The target was a DUF427 domain-containing protein from Micrococcaceae.

Target sequence: MVRAIWNGKVIAESEDTVMVEGNHYFPREAVNPLYLRESDMYSACPWKGQAGYHTLEVDGQVNVDAAWFYSEPKKRAAPIKDRIAFWRGVTIEA

Starting minibinder: GAEIYVDAAGNAHLRMAPPDRPVPEDPPQGETRRPIETAEEYERAAAAVLADARAWIARLEASRSERDRRKGRRWRRRLEEGQPELEAVAEELR

All structures, and all judgments of whether a mutation strengthened, weakened or preserved binding, were computed rather than measured.

## Round 1: positions 14 and 59

The binder's leucine 14 went to lysine and arginine 59 to methionine. Leu14, on strand 2, had rested against target Tyr42 and shared a backbone hydrogen bond with Ala44. Arg59, on helix 1, had grazed target Gln50 and Glu72.

Against the starting design, the pair likely lost heavily on binding and was dropped. No reliable pose emerged. Putting a charge against an aromatic ring, beside paired backbones, was plausibly the larger cost.

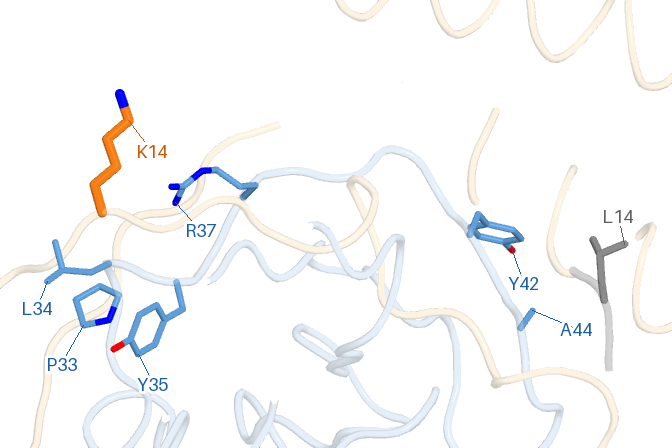
Leucine 14 to lysine, overlaid on the earlier pose near target Tyr42 and Ala44, with the old side chain gray, the new one orange and target residues blue. Dashes in these pictures mark polar contacts in a single prediction; the text goes by what most predictions agree on, which may be fewer bonds.

## Round 2: positions 12, 29, 75 and 78

This round changed alanine 12 to glutamine, glutamine 29 to glycine, tryptophan 75 to tyrosine and arginine 78 to tryptophan. Ala12 had brushed target Ala44 and Pro46, while loop residue Gln29 had contacted target Trp68 and made a backbone hydrogen bond to Asn23. On helix 2, Trp75 had covered target Asp40 and Tyr42, with Arg78 just reaching Asp40.

With these mutations, predicted binding got worse, so the starting design stood. The variant could not be placed confidently, leaving the cause unresolved.

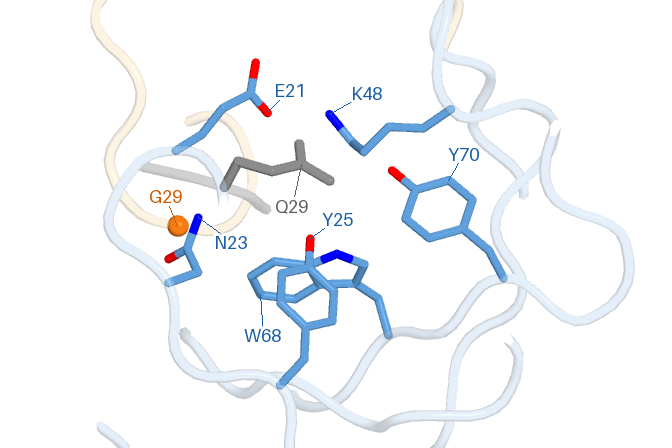
Glutamine 29 to glycine, near target Asn23 and Trp68.

## Round 3: positions 16 and 78

Methionine 16 went to glutamine and arginine 78 to proline. Met16, on strand 2, had held target Tyr42 through both backbone pairing and packing, whereas Arg78 had only skimmed target Asp40.

Once these were made, the binder was expected to grip far more loosely than the running best. There was no dependable pose, but proline could have disrupted helix 2, and glutamine offered Tyr42 a more polar partner.

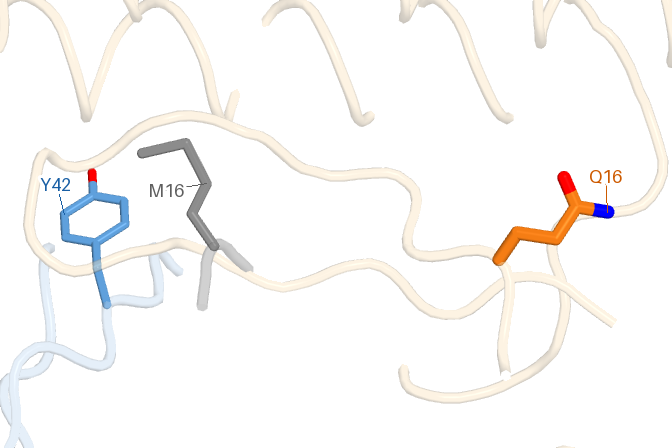
Methionine 16 to glutamine, overlaid on the earlier pose beside target Tyr42.

## Round 4: positions 13 and 14

On strand 2, histidine 13 went to tryptophan and leucine 14 to tyrosine. His13 had lain against target Cys45 and Pro46, and Leu14 had engaged target Tyr42 and Ala44.

The variant was predicted to lose affinity and was discarded. Its placement was uncertain; the larger rings may have crowded a strand that needed to approach closely for backbone pairing.

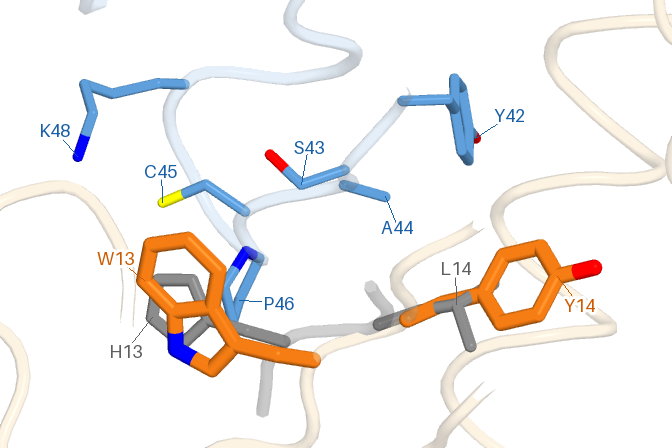
Histidine 13 to tryptophan and leucine 14 to tyrosine, along target Tyr42 through Pro46.

## Round 5: positions 27, 29, 31 and 54

The mutations were proline 27 to aspartate, glutamine 29 to valine, glutamate 31 to valine and arginine 54 to glutamate. In the binder's loop, Pro27 had grazed target Trp87, Gln29 had engaged target Asn23 and Trp68, and Glu31 had sat near the like-charged target Glu21. Arg54, on helix 1, had no consistent contact.

Against the running best, this set likely tied on binding and was not kept. Val29 lacked the hydrogen bond, but Val31 removed the charge conflict and binder Asp26 now met target Trp87. Gains and losses may have cancelled.

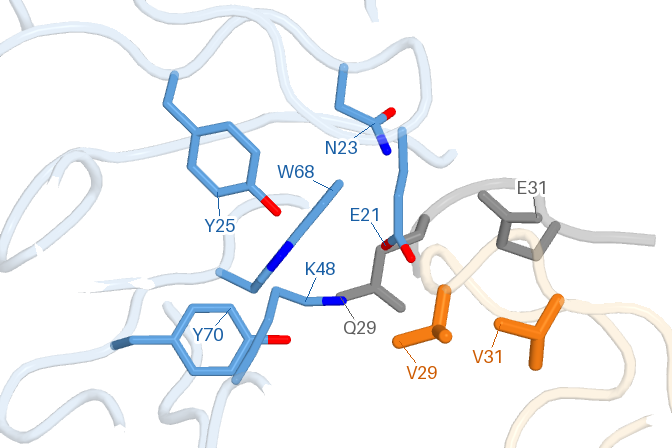
Glutamine 29 to valine and glutamate 31 to valine, near target Glu21, Asn23 and Trp68.

## Round 6: positions 21 and 56

Arginine 21 went to tyrosine and tryptophan 56 to glutamine. From its loop, Arg21 had formed a salt bridge with target Asp65, hydrogen-bonded to Ser39 and leaned on Val64. Trp56, on helix 1, had contacted target Tyr42 and Gln50.

Here, modelled binding got worse, and the pair was set aside. No clear pose resulted, though losing either the charge pair or the broad aromatic surface could explain the decline.

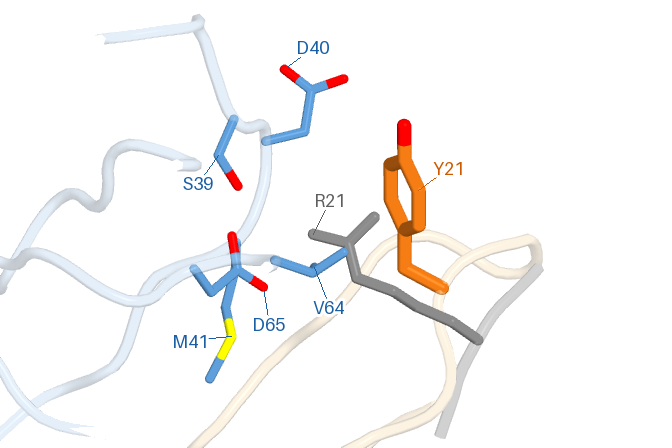
Arginine 21 to tyrosine, near target Ser39, Val64 and Asp65.

## Round 7: positions 12 and 74

Alanine 12 went to glycine and arginine 74 to lysine. Ala12, on strand 2, had lightly touched target Ala44 and Pro46, and Arg74, on helix 2, had formed a salt bridge with target Asp40.

Once both were made, the binder was predicted to grip more tightly, and it became the running best. Binder Lys74 kept the salt bridge, and binder Val49 now packed against target Ala44. Removing the alanine methyl may have let helix 1 settle closer, although neither mutation was tested alone here.

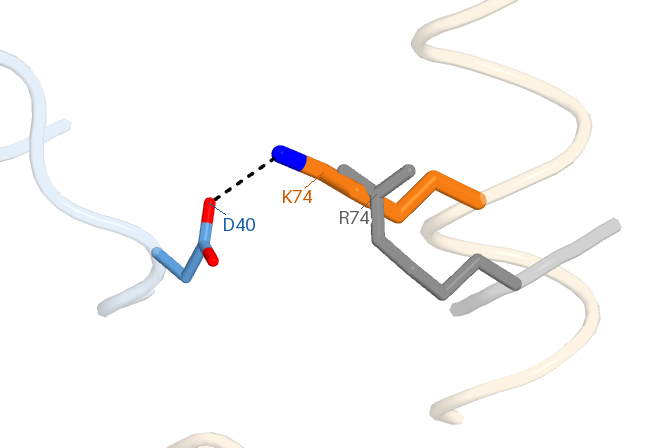
Arginine 74 to lysine, beside target Asp40.

## Round 8: positions 13, 18, 21 and 56

This round took histidine 13 to valine, proline 18 to lysine, arginine 21 to lysine and tryptophan 56 to valine. Their target partners had been Cys45 and Pro46 for His13, Asp40 for Pro18, Val64 and Asp65 for Arg21, and Gln50 for Trp56.

The variant was computed to lose much affinity and was rejected. With no trustworthy pose and several contacts altered together, no single mutation could be blamed.

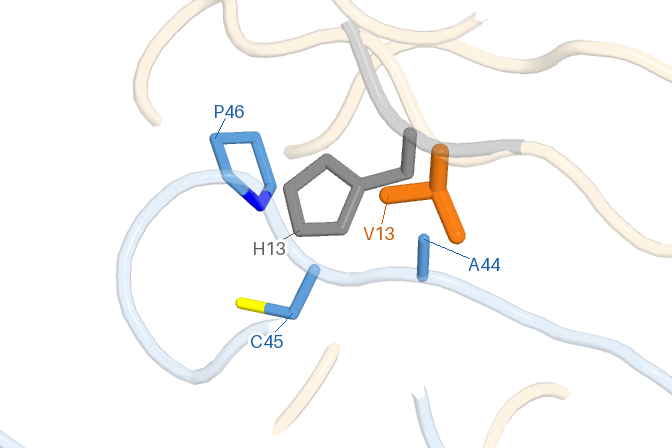
Histidine 13 to valine, near target Ala44, Cys45 and Pro46.

## Round 9: positions 13 and 59

Histidine 13 went to threonine and arginine 59 to phenylalanine. His13 had covered target Cys45 and Pro46, and in the running best Arg59 had a salt bridge to target Glu72.

Against the running best, the pair likely lost on binding by a wide margin. Thr13 only skimmed target Ala44 through Pro46, and Phe59 found no lasting partner. Thinner packing and the missing salt bridge probably both mattered.

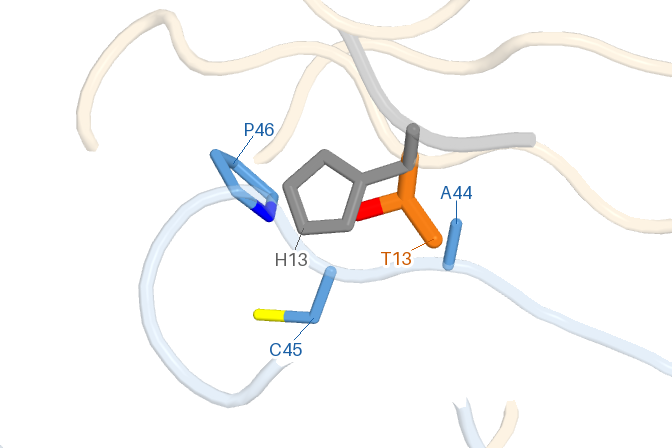
Histidine 13 to threonine, near target Ala44, Cys45 and Pro46.

## Round 10: positions 17 and 49

Alanine 17 went to lysine and valine 49 to threonine. Ala17, on strand 2, had made no regular contact, while Val49 had sat against target Ala44.

For this pair, predicted binding got much worse, and neither was kept. Thr49 scarcely reached Ala44, Lys17 brushed target Asp40 and Met41, and binder Arg15, Pro24 and Pro28 each lost some packing. A hydroxyl may have suited the nonpolar Ala44 contact poorly, or the lysine may have displaced the neighboring loop.

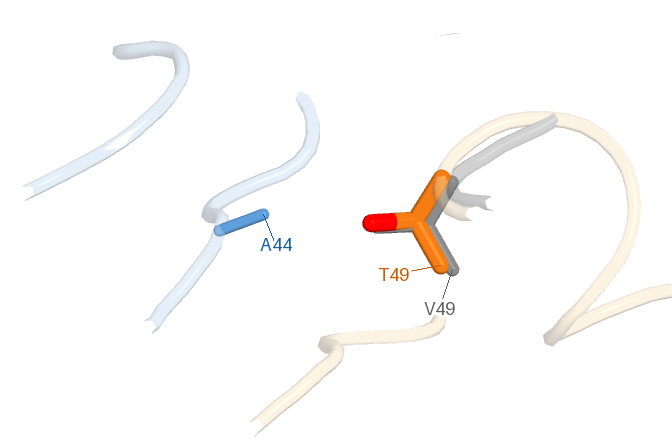
Valine 49 to threonine, beside target Ala44.

## Round 11: positions 31 and 90

Glutamate 31 went to glutamine and alanine 90 to leucine. Glu31 had formed a salt bridge with target Lys48 while lying close to the acidic target Glu21. Ala90, on helix 2, had no stable contact.

With both made, the binder was expected to hold the target more tightly, and it became the running best. Gln31 hydrogen-bonded to Glu21, while Leu90 stayed off the interface. Relieving the repulsion plausibly outweighed the lost salt bridge, though a contribution from the leucine could not be excluded.

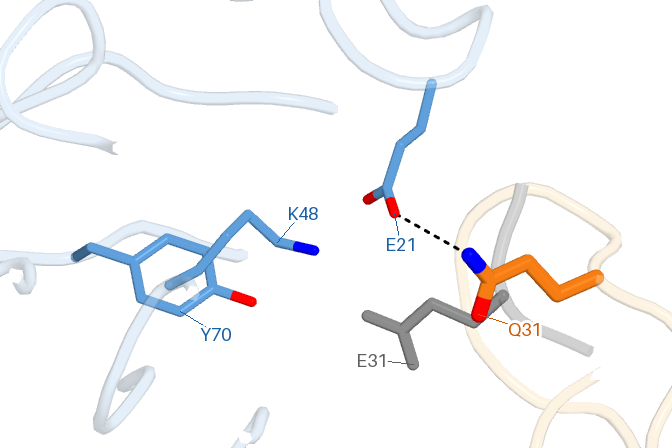
Glutamate 31 to glutamine, near target Glu21, Lys48 and Tyr70.

## Round 12: positions 18, 29, 52 and 74

The mutations were proline 18 to tyrosine, glutamine 29 to methionine, aspartate 52 to glutamate and lysine 74 to tyrosine. Pro18 had rested on target Asp40, and Gln29 had grazed target Glu21, Asn23 and Trp87. Salt bridges had joined binder Asp52 to target Lys74, and binder Lys74 to target Asp40.

The variant suffered a large predicted loss of affinity and was dropped. It had no convincing pose. Replacing two partners of Asp40 with bulky neutral rings was one possible cause.

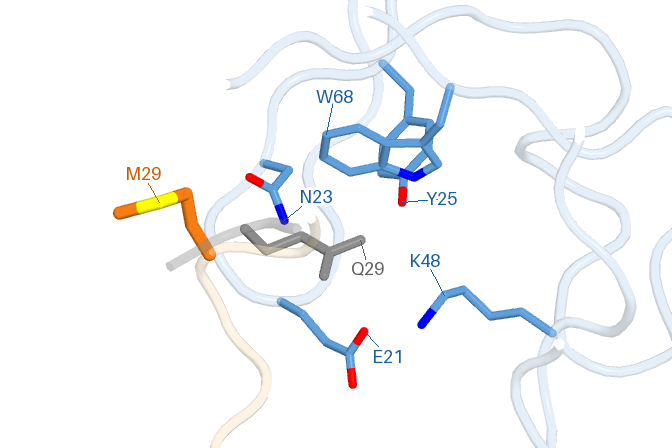
Glutamine 29 to methionine, near target Glu21, Asn23 and Trp68.

## Round 13: positions 11, 13, 28 and 78

This round changed asparagine 11 to methionine, histidine 13 to isoleucine, proline 28 to methionine and arginine 78 to tyrosine. Asn11 and His13 had shared target Pro46, with His13 also on Cys45. Pro28 had nestled against target Trp68 and Trp87, and Arg78 had hydrogen-bonded to the target's Asp40 backbone.

Against the running best, the set likely lost badly on binding. Met11 added target Trp47, but Ile13 lost Pro46, Met28 left both tryptophans and Tyr78 hardly reached Asp40. The compact histidine and proline rings probably fitted these surfaces better than their replacements.

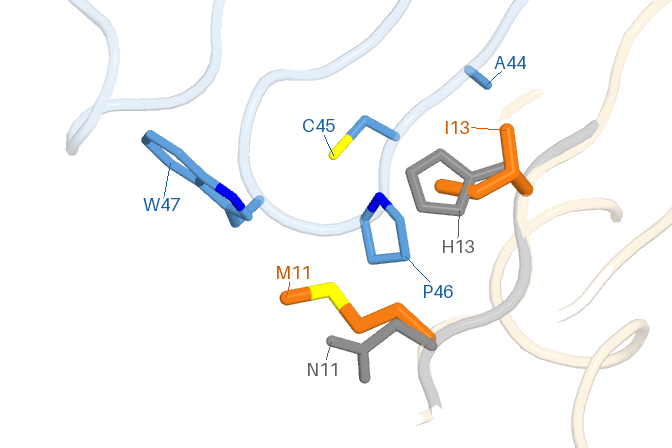
Histidine 13 to isoleucine and asparagine 11 to methionine, near target Cys45, Pro46 and Trp47.

## Round 14: positions 16 and 18

Methionine 16 went to glutamate and proline 18 to isoleucine. Met16 had paired with the backbone of target Tyr42, and Pro18 had contacted target Asp40.

In this case, computed binding got far worse, and the running best stayed. No pose was secure. As in round 3, a polar residue at 16 may have been costly to bury, and losing proline could have loosened the loop.

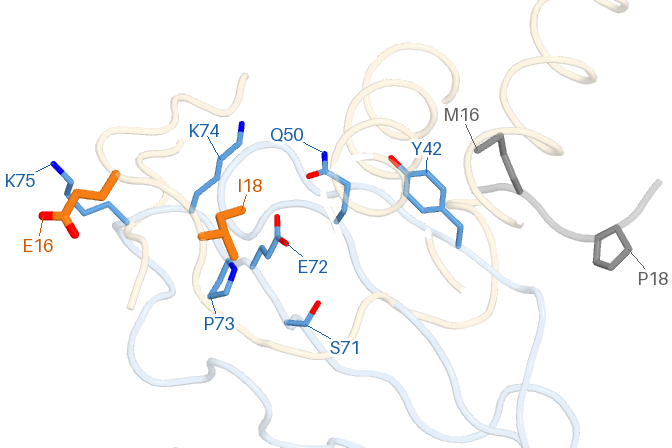
Methionine 16 to glutamate and proline 18 to isoleucine, overlaid on the earlier pose with target Tyr42, Gln50 and Glu72.

## Round 15: positions 21 and 29

Arginine 21 went to lysine and glutamine 29 to leucine. Arg21 had engaged target Val64 and Asp65, while Gln29 had lightly touched target Glu21, Asn23 and Trp87.

Once these were made, the binder was predicted to grip much more loosely than the running best, and it could not be positioned reliably. Since valine at 29 had been tolerated within the round 5 set, suspicion leaned toward the lysine, which kept arginine's charge but lacked its reach and forked hydrogen bonding.

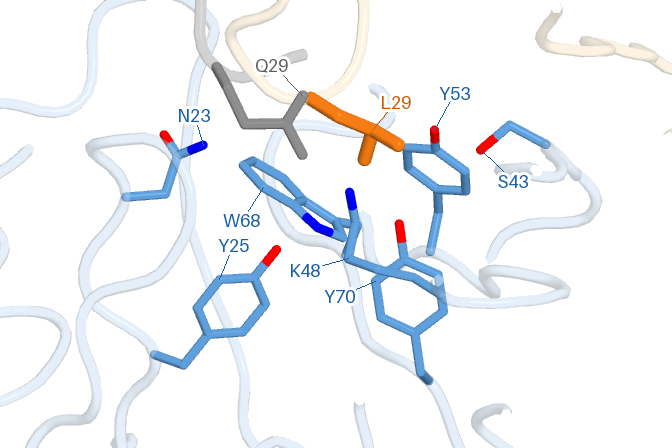
Glutamine 29 to leucine, near target Asn23, Lys48 and Trp68.

## Round 16: positions 9, 66, 75 and 82

The mutations were alanine 9 to serine, glutamate 66 to proline, tryptophan 75 to tyrosine and glycine 82 to alanine, the first in a loop and the rest in helix 2. Only Trp75 had consistently touched the target, at Tyr42.

The variant was predicted to gain affinity and became the running best. Tyr75 kept the Tyr42 packing and added a hydrogen bond to the target's Asp40 backbone. Binder Arg78 also packed against Asp40, although Gln31 lost its hydrogen bond. Tyrosine's ring and hydroxyl plausibly suited this site, but the other mutations may have helped by steadying the fold, and the same tyrosine had belonged to a losing set in round 2.

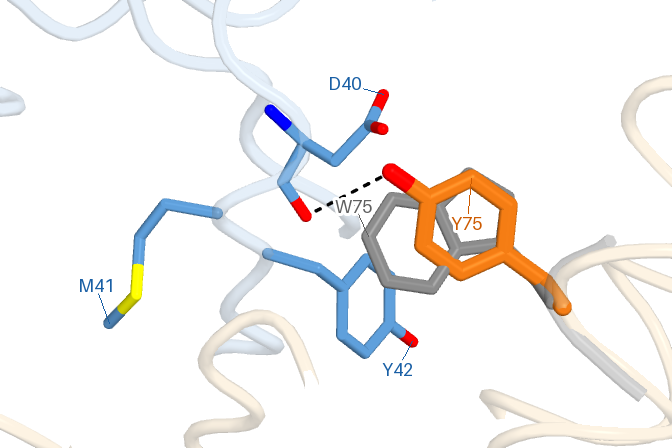
Tryptophan 75 to tyrosine, near target Asp40, Met41 and Tyr42.

## Round 17: positions 12 and 78

Glycine 12 went back to alanine, and arginine 78 to tyrosine. Gly12 had grazed target Pro46, while Arg78 had lain against target Asp40 and hydrogen-bonded to its backbone.

Against the running best, the pair likely lost on binding and was not kept. Tyr78 still contacted and hydrogen-bonded to Asp40 but offered no complementary charge. Binder Val49 also left target Ala44, reversing the gain of round 7 and suggesting again that a methyl at 12 got in its way.

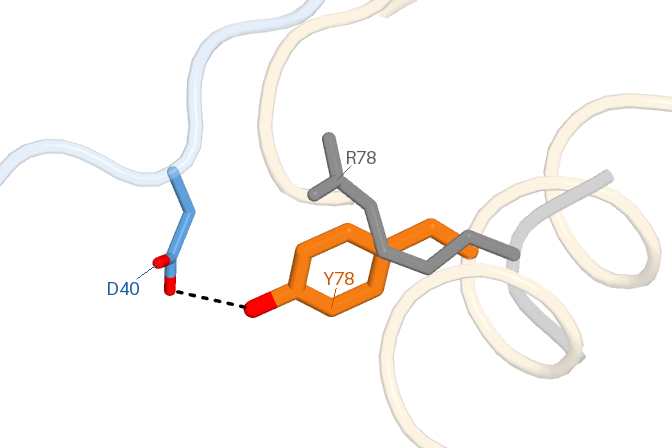
Arginine 78 to tyrosine, beside target Asp40.

## The resulting design

The best design overall came from round 16 and was predicted to bind far better than the start, with a confidently modelled interface. It carried Gly12 and Lys74 from round 7, Gln31 and Leu90 from round 11, and Ser9, Pro66, Tyr75 and Ala82 from round 16.

Final sequence: GAEIYVDASGNGHLRMAPPDRPVPEDPPQGQTRRPIETAEEYERAAAAVLADARAWIARLEASRSPRDRRKGRKYRRRLEEAQPELEAVLEELR

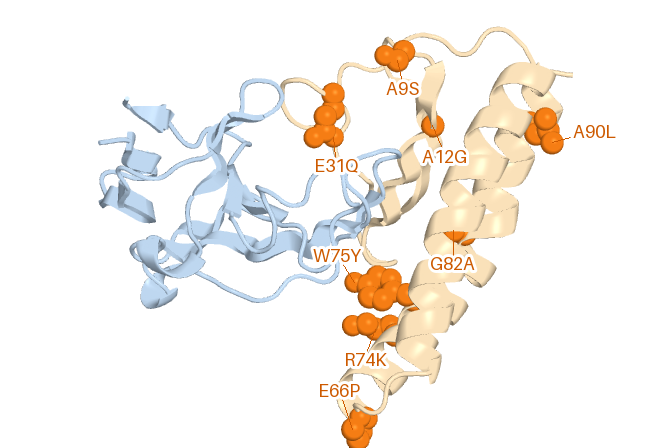
The whole final complex, with the target pale blue, the binder pale orange and side chains that differ from the start as orange spheres.

## What the target wanted

Because mutations always came in groups, the preferences at single positions remained inferences. The predictions favored a binder strand paired with the backbone of target Tyr42 and Ala44, carrying nonpolar Leu14 and Met16 against Tyr42 and the His13 ring against target Cys45 and Pro46. Aromatic Trp56 and Tyr75 completed the binder's packing around Tyr42, and tiny Gly12 appeared to let nonpolar Val49 reach Ala44.

Around that core, they favored complementary charges: binder Lys74 and Arg78 at target Asp40, Arg21 at target Asp65, Arg59 at target Glu72, and Asp52 at target Lys74. In the binder's loop, they favored prolines at 18, 24 and 28, the first against target Asp40 and the others against the target's tryptophans, with a neutral residue at 31 near target Glu21.

They disfavored designs that put polar or charged side chains at binder positions 14, 16 or 49, replaced His13 or the prolines at 18 and 28, or gave up the arginines facing the target's acidic residues.